# Reading a nanobody interface with a Pseudomonas DUF7716 protein

The starting design was a nanobody (VHH) modelled against a DUF7716 domain-containing protein from Pseudomonas.

Target sequence: MMKSIAIEKPIVMADLIDSLKSGSGIIDDLCLYTDEEIEIITPETICYLDRYPEIVNDEEVHSDFVNSNELELLYYGQQFKDVLTNVYKQKETANIDVVVQALNYYLDNDDFFDIV

Starting binder: QGQLVESGGGLVQPGGSLRLSCADAGSSFSRHDMGWYRQAPGKERELVARISRRSAAKYADFVKGRFTISRDNAKSTLYLQMNSLKPEDTAMYYCAKILYYGPYNEKPYWGQGTRVTVSA

In silico complex, binder last:
């Protein structure tokens, strides 16, 4: 079953990850945003999905929703998907805490997390 | 408009050091991955180092521990500390802000560049 993920609505990180695990998610065409700059992602983190920015005069121009709500970019969707793909290739049964650990590791290290 | 201005280039002897700076006059410096690229005459522009929004750094293999990329988000400034310089490091060095506009679609926005010449 093909499933669209709602954009411009709040979604809990754990729920987003669960919905993407069940199929080829449509996340790599989108970006993740948060109400404020996030230092550490948790399973409870609230985020919003929206389109990639457009490039206008050599600048990223985010959606009206992102700008009007002063949202902060958390993840480019392609990078988010690549982290999930890498985690589940290592351990198909990885739980939410491991996935979230990998997401934080990638942001902090620009590299994929190795599950021991 | 986000305008990148590099400085710190110059003439230096082999084994010497230089520190390059890149000031971003725009308001979005902290939101972007950044990088240093270089282009020697007749060569393609190549990555030297990149640094993520959260200061995670990666280097081209030829750097071999000689260069250090860093960023100061409070000052909207990117740095490249270059040590143990060699004649083959002679190039125009460019600061880049990485713009993403779709899956696997990224576009570097370049500064004007600063010249580094390493010769006896």
């Amino acid at each position: 079953m093909m499933k669209s993920i709602a954009i411009e609505k709040p979604i809990v990180m754990a729920d987003l990850i669960d919905s993407l695990k069940s199929g080829s998610g449509i996340i790599d065409d989108l970006c993740l945003y948060t109400d404020e700059e996030i230092e550490i992602i948790t399973p409870e983190t609230i985020c919003y999905l929206d389109r990639y920015p457009e490039i206008v005069n050599d600048e990223e121009v985010h959606s009206d929703f992102v700008n009007s709500n002063e949202l902060e970019l958390l993840y480019y969707g392609q990078q988010f998907k690549d982290v999930l793909t890498n985690v589940y290739k290592q351990k198909e049964t990885a739980n939410i805490d491991v996935v979230v650990q990998a997401l934080n590791y990638y942001l902090d290290n620009d590299d994929f997390f190795d599950i021991v | 408009q986000g305008q990148l201005v590099e400085s710190g280039g110059g003439l230096v002897q082999p084994g010497g050091s230089l520190r390059l700076s890149c000031a971003d006059a725009g308001s979005s410096f902290s939101r972007h991955d950044m990088g240093w690229y270089r282009q020697a005459p007749g060569k393609e522009r190549e990555l030297v180092a990149r640094i993520s929004r959260r200061s995670a750094a990666k280097y081209a293999d030829f750097v071999k521990g000689r260069f250090t990329i860093s960023r100061d988000n409070a000052k909207s400034t990117l740095y490249l500390q270059m040590n143990s310089l060699k004649p083959e490091d002679t190039a125009m060095y460019y600061c880049a802000k990485i713009l993403y506009y779709g899956p696997y679609n990224e576009k570097p926005y370049w500064g004007q560049g600063t010249r580094v010449t390493v010769s006896a």

All structures and binding effects here were predicted by computation, and none was measured. Numbering runs sequentially along each chain rather than by an antibody scheme.

The binder sat on an acidic surface, mainly through two loops. In CDR2, Arg53, Arg54 and Lys58 hydrogen-bonded to the target's backbone, and Arg54 formed a salt bridge with target Asp108. CDR3 laid leucine, proline and tyrosine side chains across target Tyr52, Ile55, Asp58, Tyr76 and Gln78. Each mutant was built from, and compared with, the best design so far, called the reference.

## 1. R31Y and Y100L

In CDR1, binder Arg31 grazed target Glu72 and Tyr76. In CDR3, Tyr100 lay against target Tyr52 and Tyr76, its backbone hydrogen-bonded to Glu60. Together, the swaps hurt predicted binding.

Tyr31 gained contacts, including target His62 and Leu73, but Leu100 kept only Tyr76. The losses in CDR3 may have outweighed the gains, though neither swap was tested alone.

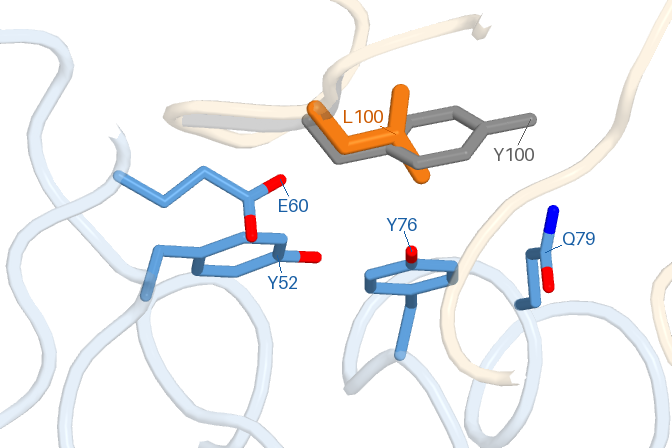
Y100L near target Tyr52, Glu60 and Tyr76, with the old side chain gray, the new one orange and target residues blue. Each close-up shows one of several predicted models, with close polar atoms joined by dashes; a bond that most other predictions lack is treated as absent in the text.

## 2. S52N

Binder Ser52, in CDR2, only brushed target Leu107. With S52N, predicted binding improved, and this mutant became the reference.

Asn52 hydrogen-bonded to the backbone of Leu107. Its amide probably spanned a gap that the shorter serine could not.

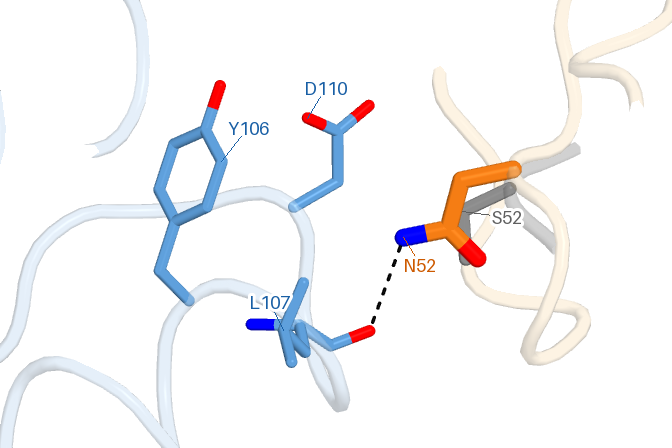
S52N beside target Tyr106, Leu107 and Asp110.

## 3. N52F

Phenylalanine replaced the binder asparagine that bonded to target Leu107. In the modelled complex, this was a strongly affinity-reducing change.

Phe52 rested against target Asp110 instead, and binder Ser28 and Lys97 lost their links to target Glu59. A bulky ring with no hydrogen-bond donor seemed a poor match for this polar site.

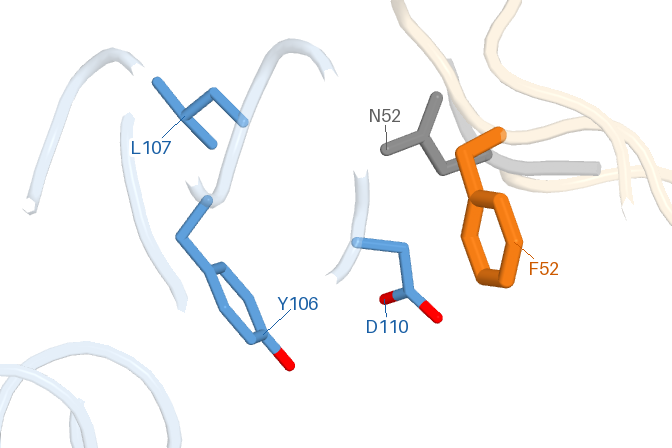
N52F beside target Tyr106, Leu107 and Asp110.

## 4. Y100H

In the reference, binder Tyr100 touched target Tyr76 and bonded through its backbone to Glu60. Computed affinity was maintained with Y100H, and the reference stood.

His100 preserved both interactions, suggesting that a smaller ring sufficed and the tyrosine hydroxyl added little.

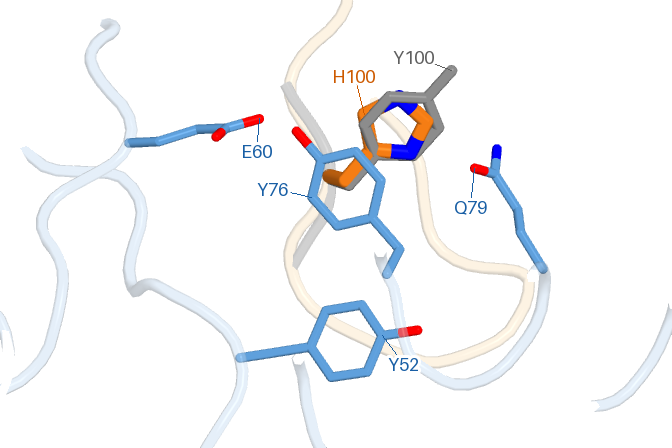
Y100H among target Tyr52, Glu60 and Tyr76.

## 5. Y100P

The same binder tyrosine, contacting target Tyr76 and Glu60, became proline. Versus the reference, Y100P was predicted to bind worse.

Pro100 touched target Tyr52 and Tyr76 but, lacking a backbone NH, could not donate a hydrogen bond to Glu60. Binder Leu99 and Pro103 also lost contacts, so proline may have distorted the surrounding loop.

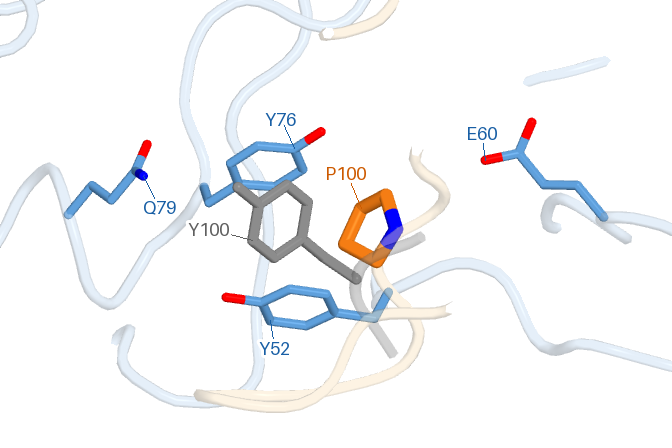
Y100P among target Tyr52, Glu60 and Tyr76.

## 6. R53Y

Binder Arg53, in CDR2, hydrogen-bonded to the backbone of target Leu73 and Leu74. The swap hurt modelled binding badly.

Tyr53 kept the Leu74 bond and reached target Leu107, but lost the Leu73 bond. A flexible, positive side chain probably suited this acidic target better than a neutral ring.

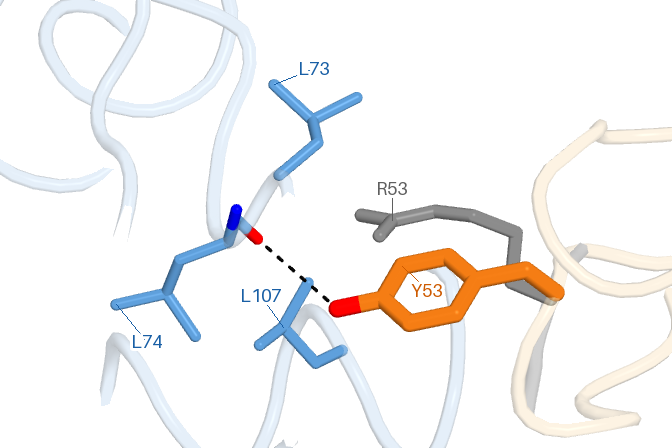
R53Y with target Leu73, Leu74 and Leu107.

## 7. Y104R

Binder Tyr104, in CDR3, leaned on target Gln78 and hydrogen-bonded to it. Predicted binding with Y104R held, and the swap was not kept.

Arg104 still touched Gln78 and formed a salt bridge with target Asp82, apparently trading one polar interaction for another of similar worth.

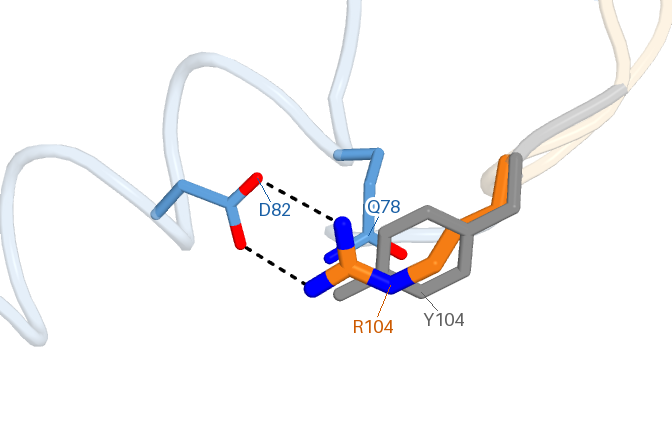
Y104R with target Gln78 and Asp82.

## 8. I98Y

Binder Ile98, in CDR3, made only glancing contact with target Glu60. I98Y was an affinity-reducing change in the prediction.

Tyr98 was just as marginal, so the contacts did not explain the result. An effect on the loop's own packing was one possibility.

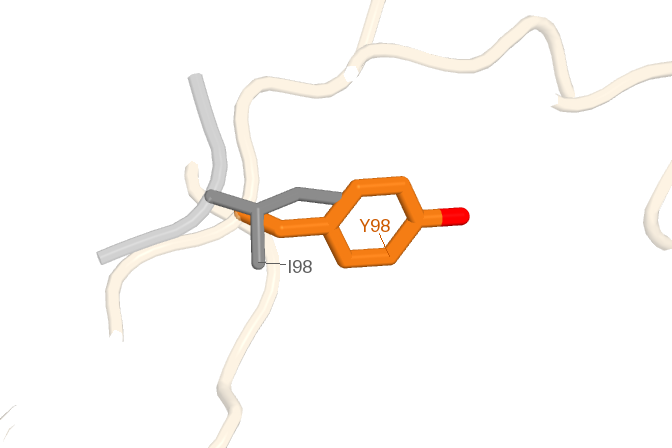
I98Y, with no target residue close enough to draw.

## 9. Y109I

Binder Tyr109, at the end of CDR3, rested on target Asp58. Computed affinity improved, and Y109I joined S52N in the reference.

Ile109 touched the same residue, while binder Lys97 lost its salt bridge to target Glu59. The contacts offered no clear reason for the gain.

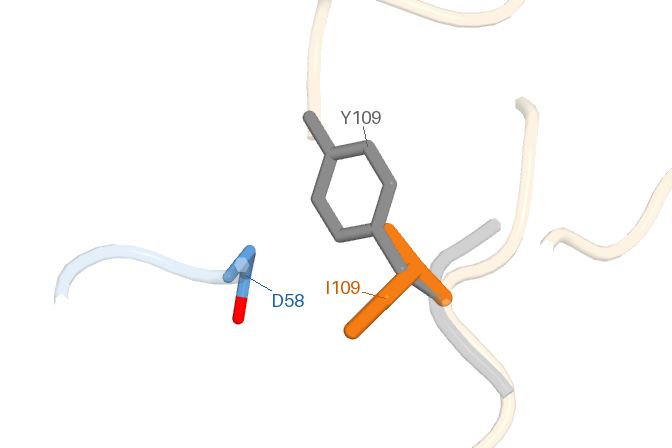
Y109I next to target Asp58.

## 10. R54M and A56S

In CDR2, binder Arg54 bonded to the backbone of target Ile38 and Glu39, touched Leu107 and paired with Asp108. Binder Ala56 sat against target Asn109. Versus the reference, the double mutant was predicted to bind far worse.

Met54 retained only Leu107, while Ser56 added a hydrogen bond to the Asn109 backbone. Losing arginine's polar network was the likelier cause, although the swaps were not separated.

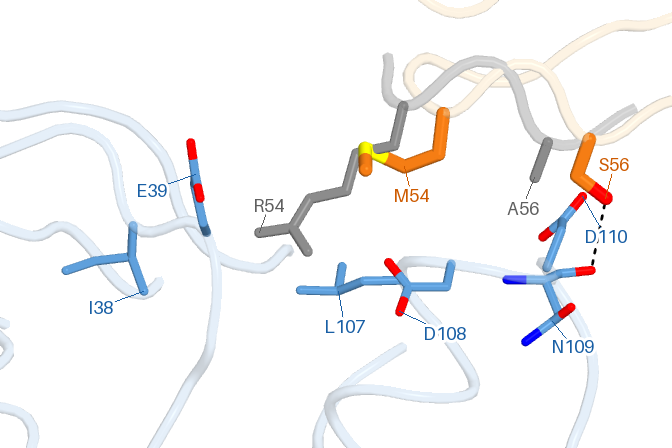
R54M and A56S with target Ile38, Glu39, Leu107, Asp108 and Asn109.

## 11. R53K and G102P

Binder Arg53 bonded to the backbone of target Leu73 and Leu74, while Gly102, in CDR3, scarcely reached target Tyr52. The pair helped predicted binding, and both swaps entered the reference.

Lys53 kept the Leu73 bond, and Pro102 settled against target Asp29 and Tyr52. Binder Tyr104 gained contacts with target Tyr52, Tyr76 and Gln79, whereas binder residues 99 to 101 gave some up, including Tyr100's bond to target Glu60. Proline may have favored a better-fitting loop shape, but neither swap could be credited alone.

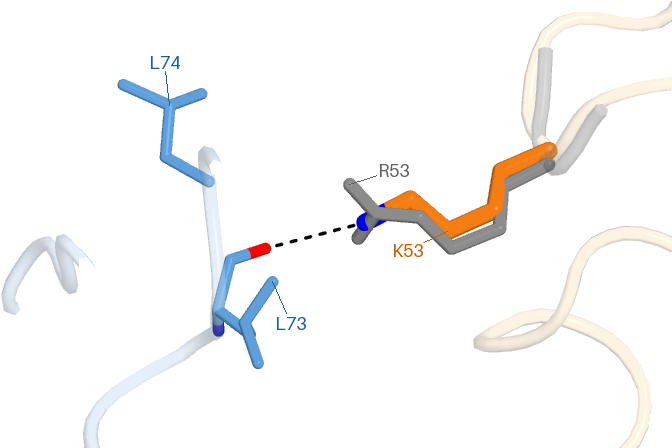
R53K beside target Leu73 and Leu74.

## 12. K58R and Y100L

Binder Lys58, in CDR2, touched target Asp110 and bonded to its backbone, and binder Tyr100 lay on target Tyr76. With these swaps, modelled binding worsened sharply.

Arg58 exchanged the backbone bond for a salt bridge to Asp110, while binder Arg50 lost its own bridge there. Leu100 still met Tyr76, but binder Tyr104 let go of target Tyr52 and Tyr76. Either disturbance could have been responsible.

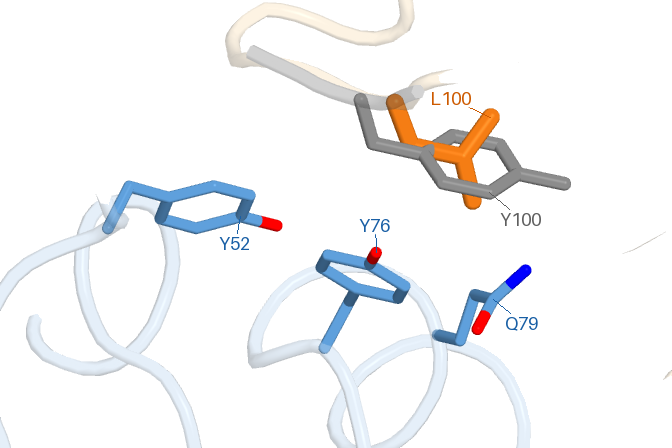
Y100L near target Tyr52, Tyr76 and Gln79.

## 13. K107R

Binder Lys107, in CDR3, lay along target Ile55. In the modelled complex, K107R was affinity-neutral, and lysine stayed.

Arg107 kept that contact and added a salt bridge to target Asp58. Surface charges already interact well with water, which may be why the new pairing brought no clear benefit.

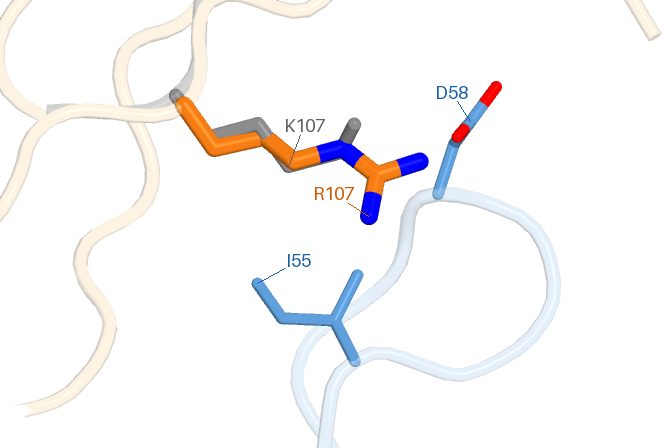
K107R with target Ile55 and Asp58.

## 14. Y100W and Y104F

Binder Tyr100 touched target Tyr76. Binder Tyr104 nestled against target Tyr76, Gln78 and Gln79, with hydrogen bonds to Gln79 and, through its backbone, Tyr52. Computed affinity fell steeply with the two swaps.

Trp100 reached Tyr76 and Gln79, while Phe104 had no lasting contact with the target. The missing hydroxyl, crowding by tryptophan, or both may have dislodged it.

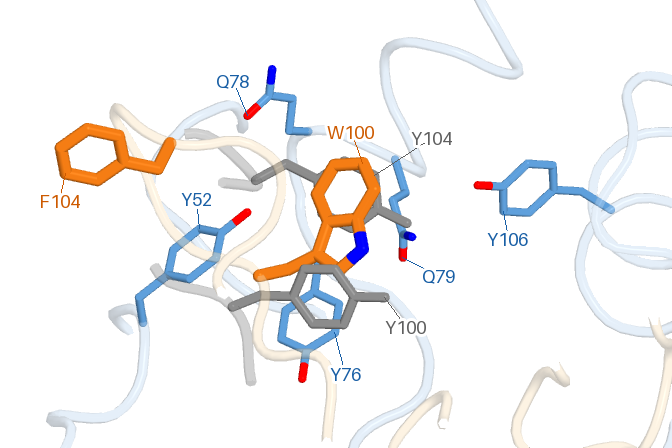
Y100W and Y104F among target Tyr52, Tyr76, Gln78 and Gln79.

## 15. I109L

Binder Ile109 rested on target Asp58. Versus the reference, I109L was predicted to bind about equally well, and isoleucine stayed.

Leu109 made the same contact, suggesting that the branching of this aliphatic side chain mattered little.

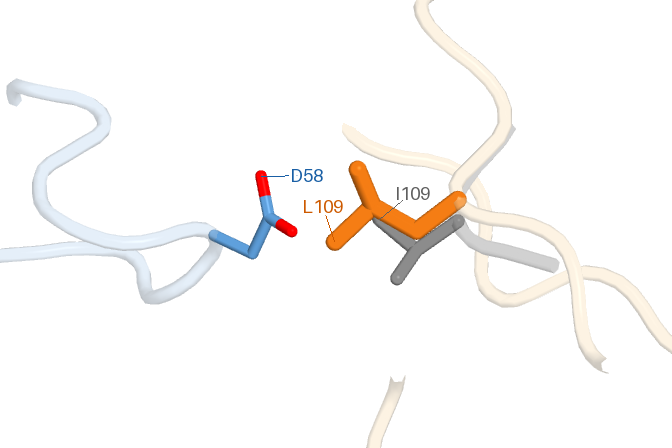
I109L next to target Asp58.

## 16. L99F

Binder Leu99, in CDR3, touched target Ile55 and Glu60. L99F left predicted binding essentially unchanged and was not kept.

Phe99 also reached target Asp58 and Glu59. A nonpolar ring probably gained little from covering more acidic surface.

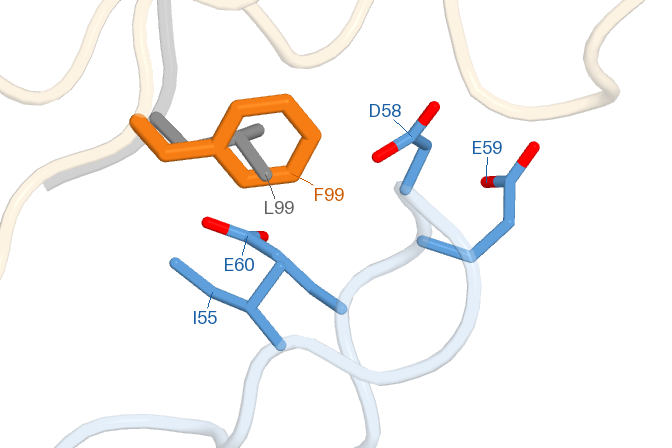
L99F with target Ile55, Asp58, Glu59 and Glu60.

## 17. N52V

Binder Asn52 still hydrogen-bonded to the backbone of target Leu107. With N52V, predicted binding worsened greatly.

Val52 lost that bond and touched target Asp110, as phenylalanine had, and binder Tyr104 shifted its contacts. Since small and large nonpolar residues both fared badly, the lost hydrogen bond was a likelier explanation than size.

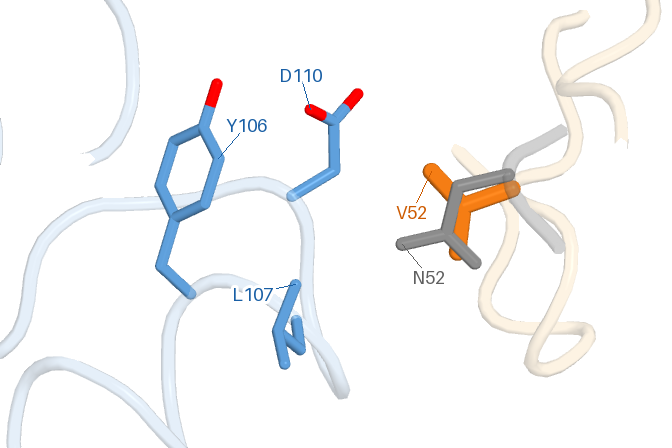
N52V beside target Tyr106, Leu107 and Asp110.

## 18. L99S

Serine replaced the binder leucine lying against target Ile55 and Glu60. This was an affinity-neutral change in the model, and the reference stood.

Ser99 kept the Ile55 contact and hydrogen-bonded to Glu60. Together with L99F, this suggested a position tolerant in both size and polarity.

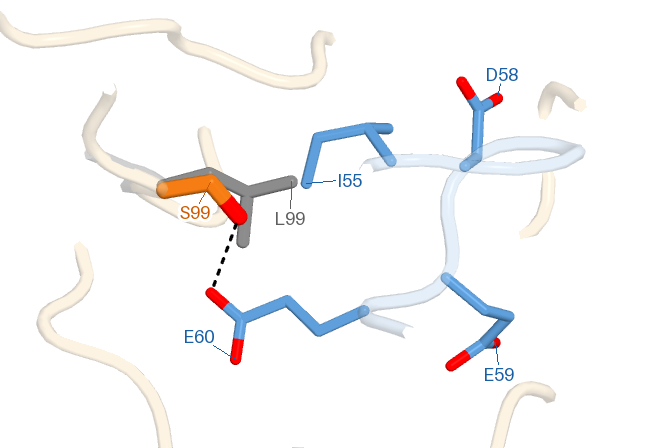
L99S with target Ile55, Asp58, Glu59 and Glu60.

## 19. R54Y and P102G

Binder Arg54 engaged target Ile38, Glu39, Leu107 and Asp108, while binder Pro102 lay against target Asp29 and Tyr52. Computed affinity dropped sharply with this pair.

Tyr54 kept only Leu107, Gly102 merely skimmed Tyr52, and binder Arg50 lost its bridge to target Asp110. CDR3 largely returned to its earlier contacts, consistent with proline having shaped the loop. Both swaps may have contributed to the drop.

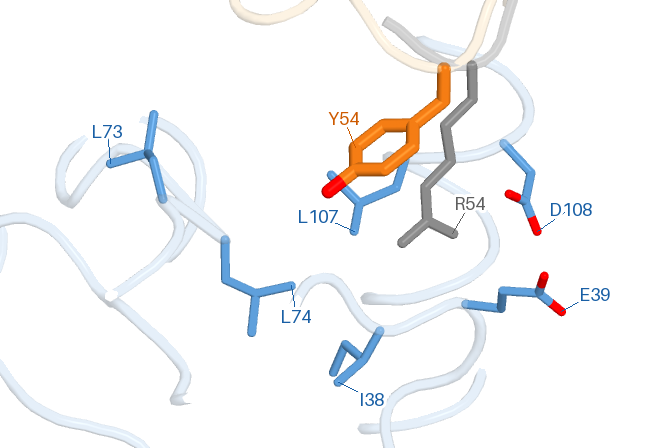
R54Y with target Ile38, Glu39, Leu107 and Asp108.

## The final design

The best design was mutant 11, carrying S52N, R53K, G102P and Y109I. It was predicted to bind far better than the start, with a confidently modelled interface.

Final binder: QGQLVESGGGLVQPGGSLRLSCADAGSSFSRHDMGWYRQAPGKERELVARINKRSAAKYADFVKGRFTISRDNAKSTLYLQMNSLKPEDTAMYYCAKILYYPPYNEKPIWGQGTRVTVSA

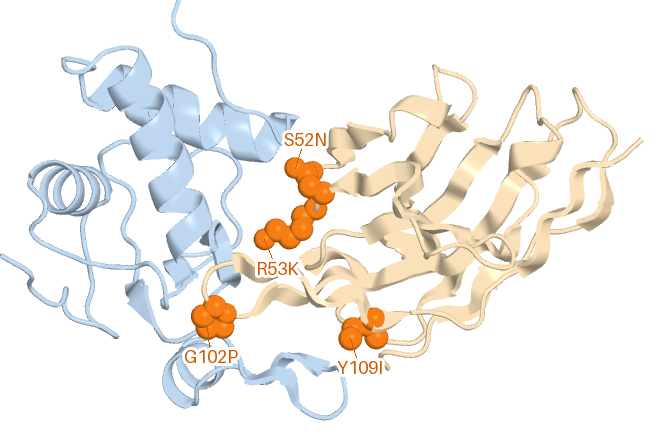
The final complex, with the target pale blue, the binder pale orange and side chains that differ from the start as orange spheres.

## What this target wants from a binder

The predictions favored a polar, positively charged CDR2 that hydrogen-bonded to the target's backbone. The clearest case was binder Asn52, reaching target Leu107. Position 53 suited arginine or lysine, facing target Leu73. The best design also kept binder Arg54 against target Ile38, Glu39 and Asp108, and binder Arg50 and Lys58 against target Asp110. However, positions 54 and 58 were changed only in double mutants, and 50 was never varied.

In CDR3, the favored arrangement placed Pro102 against target Asp29 and Tyr52, a modest aromatic ring at 100 against target Tyr76, and Tyr104 beside target Gln78 and Gln79. Isoleucine or leucine suited binder position 109, while 99 and 107 tolerated the swaps tried.

The predictions argued against nonpolar residues at binder position 52, tyrosine at 53 or 98, and proline at 100. Less directly, they disfavored replacing Arg54 or putting leucine or tryptophan at 100. Extra contacts and new salt bridges did not reliably improve predicted binding, whereas every mutant that stripped position 52, 54 or 58 of its bonds to the target's backbone fared far worse.